# Reading side-chain swaps in a minibinder interface

The target is a carboxypeptidase regulatory-like domain-containing protein from Pirellulaceae.

Target sequence: MYRNQLRSRSAPTLTFSLAALAIACLTGCGGEASRNPGVEVYPTKVKVTYKGGPIEGALVSLNSTEAQRSASGVTDAEGFAVLTTFDYGDGAIPGAHEVKISKDVMETVREANPDDPMSAAVVRPKHLLPQRYGAFKTSGLTASVTPGENQLDFELKD

Starting minibinder: QEEIDYSLYLESYKDYFKYQFSQEPDDEKEALKEFIKEFKKFKKSGGSSKKDFKKFLKEMAESFKYKYPPEFSNYFKQVLSQLDQ

Modelled complex:
Amino acid sequence: MYRNQLRSRSAPTLTFSLAALAIACLTGCGGEASRNPGVEVYPTKVKVTYKGGPIEGALVSLNSTEAQRSASGVTDAEGFAVLTTFDYGDGAIPGAHEVKISKDVMETVREANPDDPMSAAVVRPKHLLPQRYGAFKTSGLTASVTPGENQLDFELKD
Amino acid sequence: QEEIDYSLYLESYKDYFKYQFSQEPDDEKEALKEFIKEFKKFKKSGGSSKKDFKKFLKEMAESFKYKYPPEFSNYFKQVLSQLDQ
Repeated sequence: MYRNQLRSRSAPTLTFSLAALAIACLTGCGGEASRNPGVEVYPTKVKVTYKGGPIEGALVSLNSTEAQRSASGVTDAEGFAVLTTFDYGDGAIPGAHEVKISKDVMETVREANPDDPMSAAVVRPKHLLPQRYGAFKTSGLTASVTPGENQLDFELKD
Repeated sequence: QEEIDYSLYLESYKDYFKYQFSQEPDDEKEALKEFIKEFKKFKKSGGSSKKDFKKFLKEMAESFKYKYPPEFSNYFKQVLSQLDQ
């Protein structure tokens, strides 16, 4: 059982010891804070295509059904999203995942009238991908993440 | 119309984020509670410009980044990216 509270102010003299410094190494690669609490994750890259081409700016989310932990990323100009769970680009927890993919832009469907204090704008999302893909329960998309490098491909259909 | 008061858009954006959060399988209730609390503080602060709203979204994205599953922060970032256009 380790107690950090006594070392938070005067961790002095710990240029040894690999017992103390090894504990620091075990809690974070490079000594600064990894946000990973010790859970295995594996690099995971997702390619998304729609209507025969890559789709940029799509939000891709994987949710581990056993761990209840999500990984997500946004697709680049070539349609690739690098997933993050804890530390940027670290990937996803191994096992089965449900998947959702969305790309929404906010559109004004009724302008505010600044001369009328009762007039408010109405803004709602315009779904640039079929809306069913934007929720885990309706997307029909799944993935399996395994140890090692993972590349997942999703071709979205109308 | 770059002088449109963004306070007139805020309820629609609040409804958008509430809907998106409700689609998440995990932590949606806690994330929503915190978002609504911070949104009320933002409205009460009197921020009304596009710049004020962008700052709010940046703060929300950073605050949520490691508290909740990453998609919550990404919803804020997605809207922010659109507003930066």

Every structure and binding effect described here is inferred by computation, and none has been measured.

## 1. L8M/Y16F/Q82M

In binder helix 1, Leu8 rests against target Ala112 and shares a backbone hydrogen bond with Ala121, while Tyr16 covers target Met106 and Pro125. Gln82, in helix 4, touches target Val105 and Met106 and hydrogen-bonds to the latter's backbone.

The predicted effect is negative, so the starting design remains the running best. No reliable binding pose emerges. Methionine cannot reproduce glutamine's side-chain hydrogen bond, which is one possible cost.

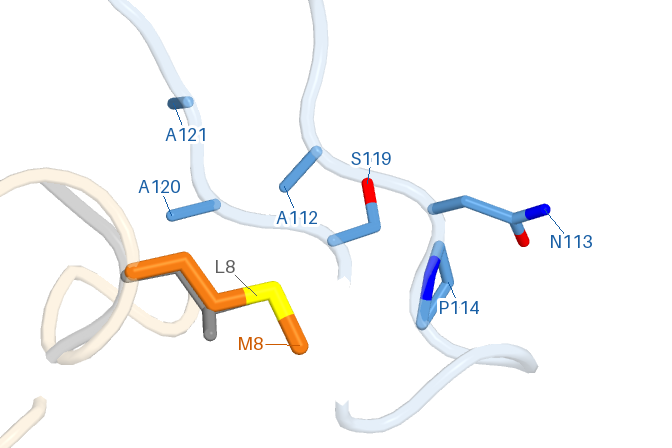
L8M overlaid on the earlier pose, with the old side chain gray, the new one orange and target residues, including Ala112 and Ala121, blue. Each close-up shows one of several predicted models, with close polar atoms joined by dashes; the text counts only contacts that most of the models share.

## 2. L8H/Q78E

Binder Leu8, next to target Ala112, changes together with Gln78 in helix 4, which hydrogen-bonds to the backbone of target Gly57.

This pair has a negative predicted effect, and its placement is uncertain. Histidine may suit a nonpolar neighbor poorly, and charged glutamate, unlike glutamine, cannot donate a side-chain hydrogen bond.

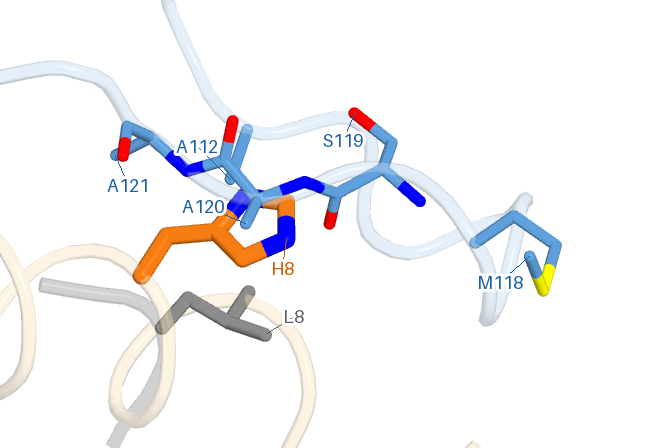
L8H overlaid on the earlier pose, near target Ala112, Met118 and Ala121.

## 3. S12N/D26E/Q78I/Q82R

Ser12 in binder helix 1 hydrogen-bonds to the backbone of target Ala121 and Val123, and binder loop residue Asp26 grazes target Gln68. Binder Gln78 and Gln82 bond to the target backbone at Gly57 and Met106, respectively.

The effect is predicted to be negative, with no dependable complex. Disturbing several backbone-binding side chains at once may be responsible, but their costs cannot be separated.

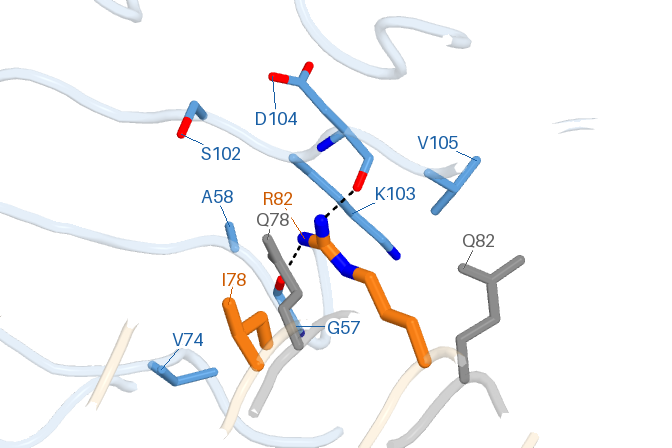
Q82R and Q78I near target Gly57, Val74, Asp104 and Val105.

## 4. S12A/Y19E/Y66Q

Binder Ser12 touches target Val123 besides making its hydrogen bonds. Tyr19 in helix 1 skims target Gln131, and Tyr66 in helix 3 lies against target Arg35 and hydrogen-bonds to it.

The predicted effect is neutral, and the swaps are not kept. Ala12 still touches target Val123, while Gln66 makes a backbone hydrogen bond with target Arg35. Binder Tyr9 loses contact with target Val123, and binder Glu71 its bond to target Ser70. The Ser12 hydroxyl and both replaced rings appear dispensable here.

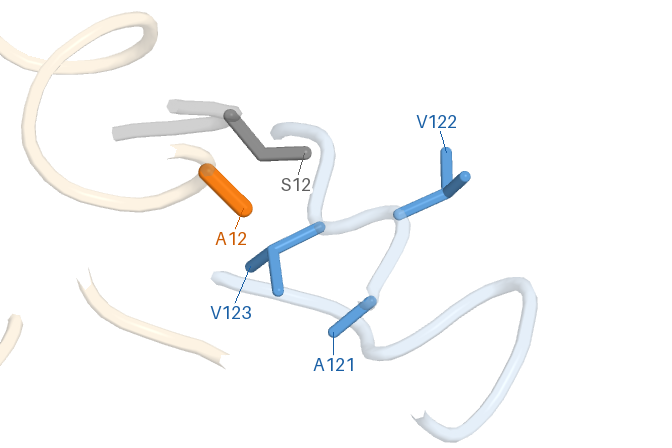
S12A beside target Ala121, Val122 and Val123.

## 5. Q20K/P25G

Gln20 in binder helix 1 hydrogen-bonds to target Asp104. Pro25, in the following loop, leans on target Asn63 and Phe136.

The predicted effect is positive, making this variant the running best. Lys20 forms a salt bridge with target Asp104, while Gly25 has no lasting contact. Binder Tyr16 and Gln82 also gain hydrogen bonds to that aspartate, and binder Tyr9 reaches target Ala112. Pairing opposite charges is the likeliest benefit, although a more flexible loop could contribute.

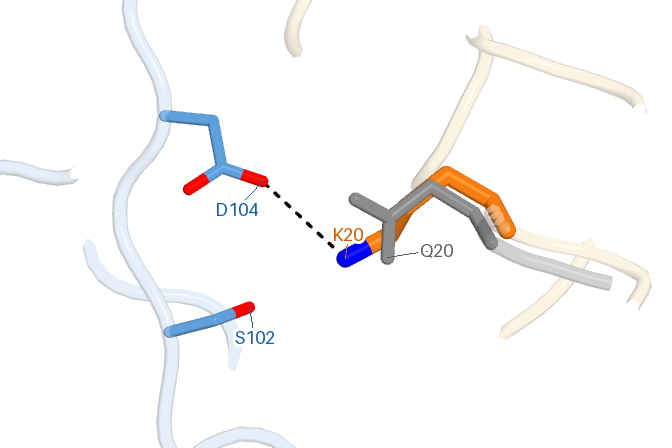
Q20K with target Ser102 and Asp104.

## 6. P69H/Q82L

Binder Pro69, in the loop before helix 4, brushes target Arg69 and Ser70. Binder Gln82 now bonds to the backbone of target Asp104 and Met106 and touches Val105.

A strongly negative effect is predicted, without a trustworthy pose. Leucine has no amide to offer the target strand, and removing proline may also loosen the binder loop.

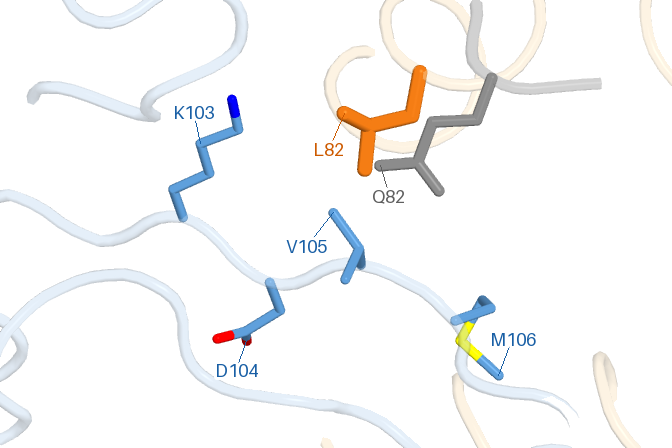
Q82L along the target segment from Lys103 to Met106.

## 7. Y9M/E24D

In binder helix 1, Tyr9 hydrogen-bonds to target Glu111 and covers Ala112 and Ala121. Binder Glu24 forms a salt bridge with target Lys100.

The predicted effect is large and negative, and the new contacts are unresolved. Methionine lacks tyrosine's ring and hydroxyl, which may weaken this end of the interface. Aspartate keeps its predecessor's charge but has less reach and favors helices less.

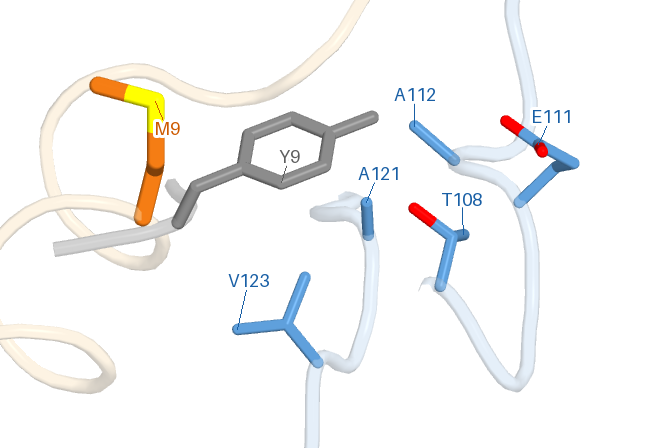
Y9M among target Glu111, Ala112, Ala121 and Val123.

## 8. Y13F/K20A

Tyr13 in binder helix 1 sits against target Met106 and Val123, while binder Lys20 pairs with target Asp104.

Together the swaps have a strongly negative predicted effect, leaving no convincing complex. Alanine cannot make the salt bridge, a plausible explanation, though the missing tyrosine hydroxyl could matter too.

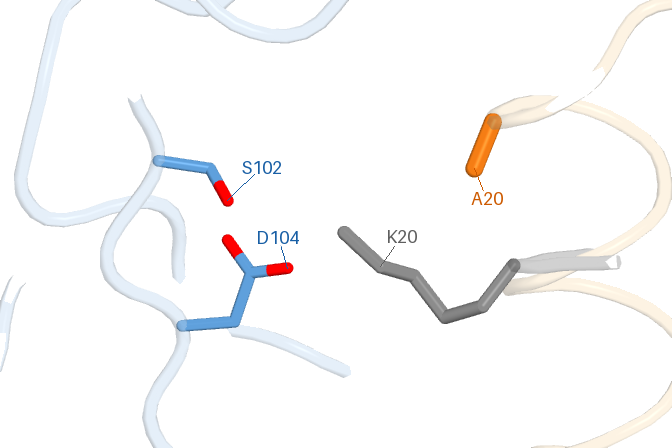
K20A overlaid on the earlier pose, beside target Ser102 and Asp104.

## 9. E24G/Y75N

Both binder residues engage target Lys100: Glu24 through a salt bridge, and Tyr75, in helix 4, through a hydrogen bond. The tyrosine also contacts target Leu59.

Predicted binding is essentially unchanged, and the running best stands. Gly24 makes no stable contact, Asn75 only grazes target Leu59, and binder Lys20 gains a hydrogen bond to target Ser102. Neither lost link to the target lysine seems essential.

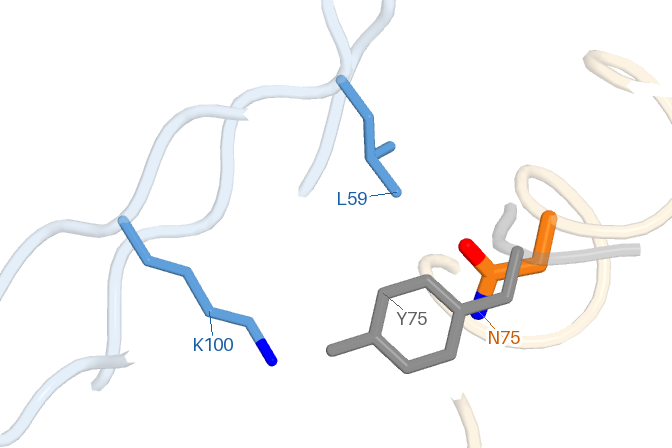
Y75N near target Leu59 and Lys100.

## 10. Y13M/E71K

Binder Tyr13 contacts target Met106 and Val123. Glu71 in binder helix 4 hydrogen-bonds to target Ser61, makes a backbone hydrogen bond with Ser72 and forms a salt bridge with Lys100.

Here the predicted effect is strongly negative, and the binder cannot be reliably placed. Reversing the charge probably sets lysine against target Lys100, and losing the ring at binder position 13 may add to the cost.

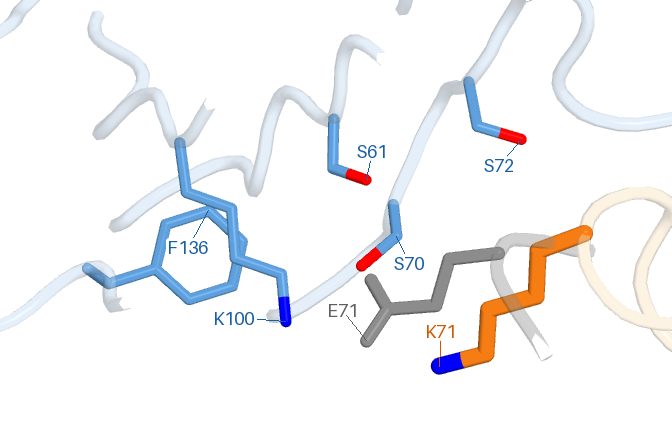
E71K among target Ser61, Ser72 and Lys100.

## 11. E24R/P70A/Q82M

Binder Glu24 pairs with target Lys100, and Pro70, at the start of helix 4, touches target Thr84. Binder Gln82 holds the backbone of target Asp104 and Met106.

The prediction is a large negative effect with no settled pose. Arginine could repel the target lysine, alanine could alter the helix start, and methionine lacks the bonding amide.

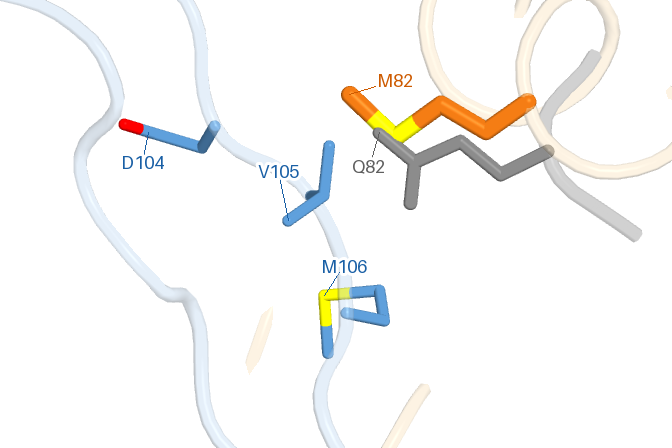
Q82M beside target Asp104, Val105 and Met106.

## 12. S12Y/Y13M

These binder neighbors both touch target Val123. Ser12 also bonds to the target backbone, and Tyr13 reaches target Met106.

Their predicted effect is strongly negative, and no clear arrangement emerges. Since alanine is tolerated at position 12 in variant 4, crowding by tyrosine seems likelier than a need for serine's bonds. Y13M, shared with variant 10, is also suspect.

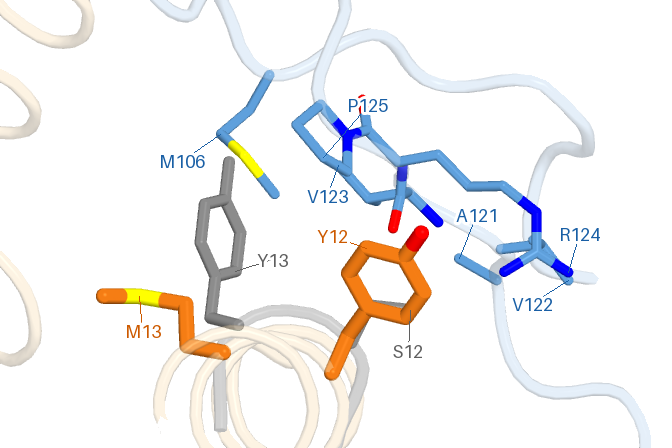
S12Y/Y13M overlaid on the earlier pose, with target Met106, Ala121 and Val123.

## 13. L8F/K20E/Y66L/Q82H

Binder Leu8 touches target Ala112, while binder Lys20 and Gln82 engage the target strand around Asp104. Binder Tyr66 has no persistent partner in the running best.

This variant's predicted effect is strongly negative, with the geometry left uncertain. Glutamate at position 20 would probably repel target Asp104, and histidine may not reproduce glutamine's hydrogen bonds.

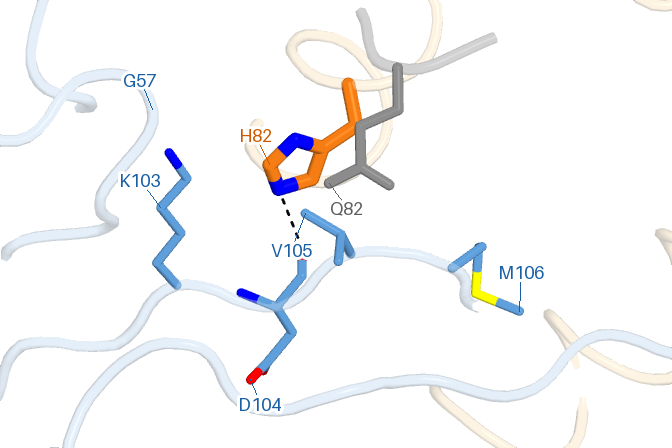
Q82H near target Gly57, Asp104 and Met106.

## 14. Y16F/K65F/Q78L

Binder Tyr16 covers target Met106 and Pro125 and hydrogen-bonds to Asp104. Lys65 in helix 3 has no regular partner, and binder Gln78 only brushes target Gly57, Leu59, Lys103 and Asp104.

A positive predicted effect carries all three swaps into the running best. Phe16 retains the ring contacts without the hydrogen bond. Phe65 meets target Thr84 and makes a backbone hydrogen bond with Arg35, while Leu78 settles against target Leu59 and Val74.

Elsewhere, binder Pro70 gains target Ala71, binder Tyr9 leaves target Ala112, and binder Ser12 loses its bond to target Ala121. The added nonpolar packing plausibly outweighs these losses, though no single swap can be credited.

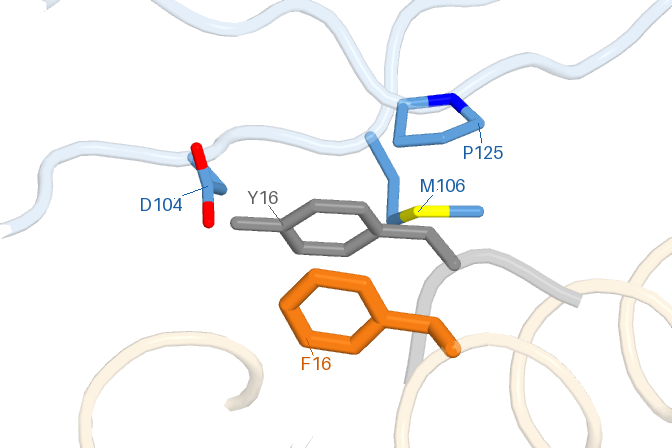
Y16F with target Asp104, Met106 and Pro125.

## 15. D5N/N74D

Asp5, in the binder's opening loop, makes no sustained contact. Asn74 in helix 4 touches target Leu59 and Val74 and hydrogen-bonds to Ser72.

The predicted effect is positive, and this pair joins the running best. The pose shifts, with Asn5 touching target Met118 and bonding to its backbone, while Asp74 keeps the old contacts. Binder Glu71 gains a backbone hydrogen bond with target Ser72, as binder Ser12 and Pro70 lose packing against target Val123 and Ser72, respectively. The benefit may come from the new loop contact, the relocated charge or the shift itself.

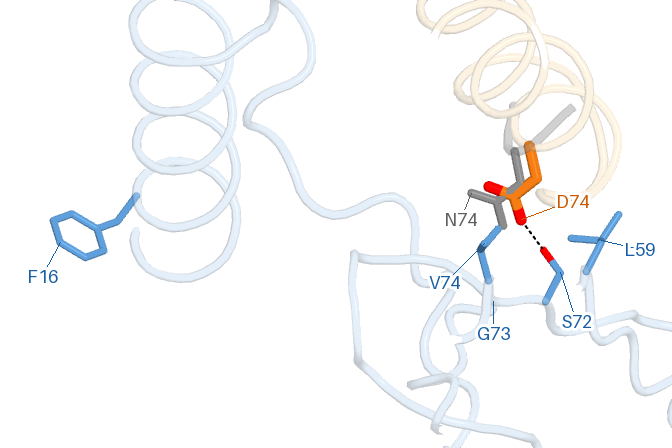
N74D beside target Leu59, Ser72 and Val74.

## 16. E2S/D26Y/K58R

Glu2, near the binder's N-terminus, lightly touches target Met118. Neither binder Asp26 nor Lys58 in helix 3 consistently reaches the target.

The predicted effect is neutral, leaving the running best in place. Tyr26 lies against target Asn63 and Ser70 and hydrogen-bonds to the serine, while Ser2 and Arg58 have no stable partners. The contacts do not explain why no gain follows.

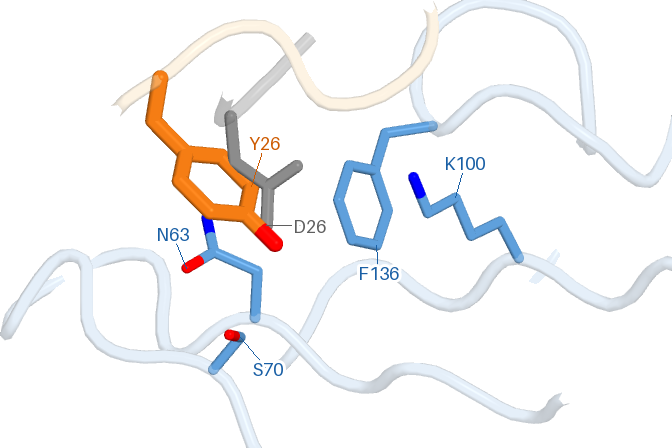
D26Y near target Asn63, Ser70 and Phe136.

## 17. E2S/E24S/D26Y/K77L

Binder Glu2 skims target Met118, and binder Glu24 pairs with target Lys100. Binder Asp26 and Lys77, the latter in helix 4, lack lasting contacts.

With a positive predicted effect, this variant becomes the running best. Ser24 makes a backbone hydrogen bond with target Lys100, and Tyr26 covers target Asn63, Ser70 and Phe136. Ser2 and Leu77 find no regular partner. As the pose shifts, binder Glu71 gains target Leu59, and binder Gln82 loses packing against target Met106.

E2S/D26Y also occurs in the neutral variant 16, so the difference presumably involves E24S, K77L or the absence of K58R, perhaps by letting the ring sit differently.

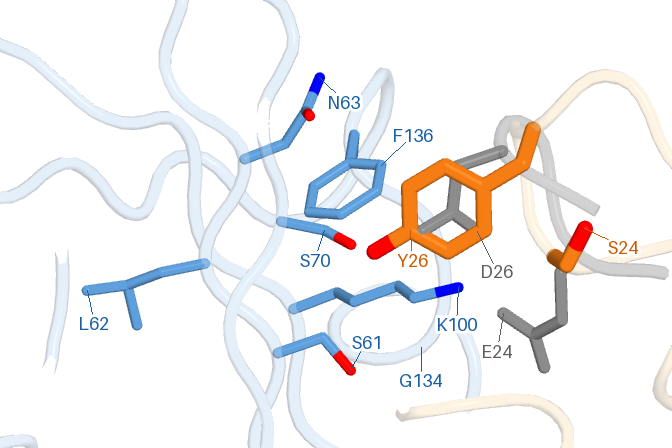
D26Y and E24S among target Asn63, Ser70, Lys100 and Phe136.

## What the predictions favor

Variant 17 is the overall best, with a confidently modelled interface and a large positive predicted effect relative to the start. It accumulates Q20K/P25G, Y16F/K65F/Q78L, D5N/N74D and E2S/E24S/D26Y/K77L.

Final minibinder: QSEINYSLYLESYKDFFKYKFSQSGYDEKEALKEFIKEFKKFKKSGGSSKKDFKKFLKEMAESFFYKYPPEFSDYFLLVLSQLDQ

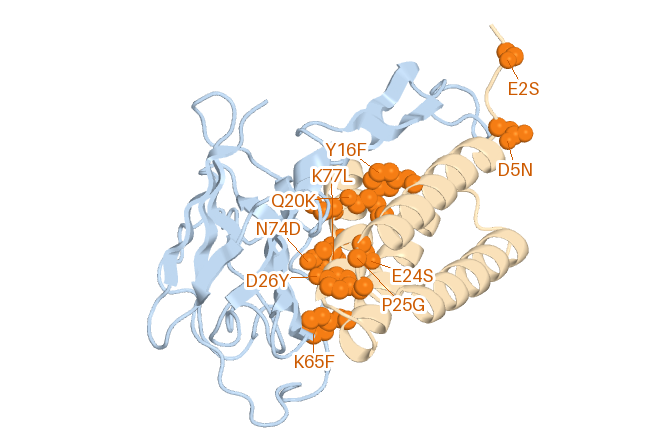
The final complex, with the target pale blue, the binder pale orange and side chains that differ from the start as orange spheres.

The predictions favor complementary charges: lysine at binder position 20 for target Asp104, and glutamate at 71 for target Lys100 and Ser61. Aspartate fits at 74, bonding to target Ser72 and, in the final model, pairing with target Arg3.

Around these charges, they favor aromatic and nonpolar side chains. Binder Tyr9, Tyr13 and Phe16 cover the target patch of Met106, Ala121, Val123 and Pro125, and binder Leu78 suits target Leu59 and Val74. Rings at binder positions 65 and 26 extend the interface toward target Thr84 and Phe136, respectively. Glutamine is favored at 82 for bonding to the target backbone, as every variant replacing it has a negative predicted effect.

Binder positions 19, 24, 66 and 75 tolerate at least some change. The predictions argue against charge reversal at 20 or 71, bulk at 12, and replacing binder Leu8, Tyr9, Tyr13 or Gln82. Because every variant combines swaps, each of these preferences remains an inference.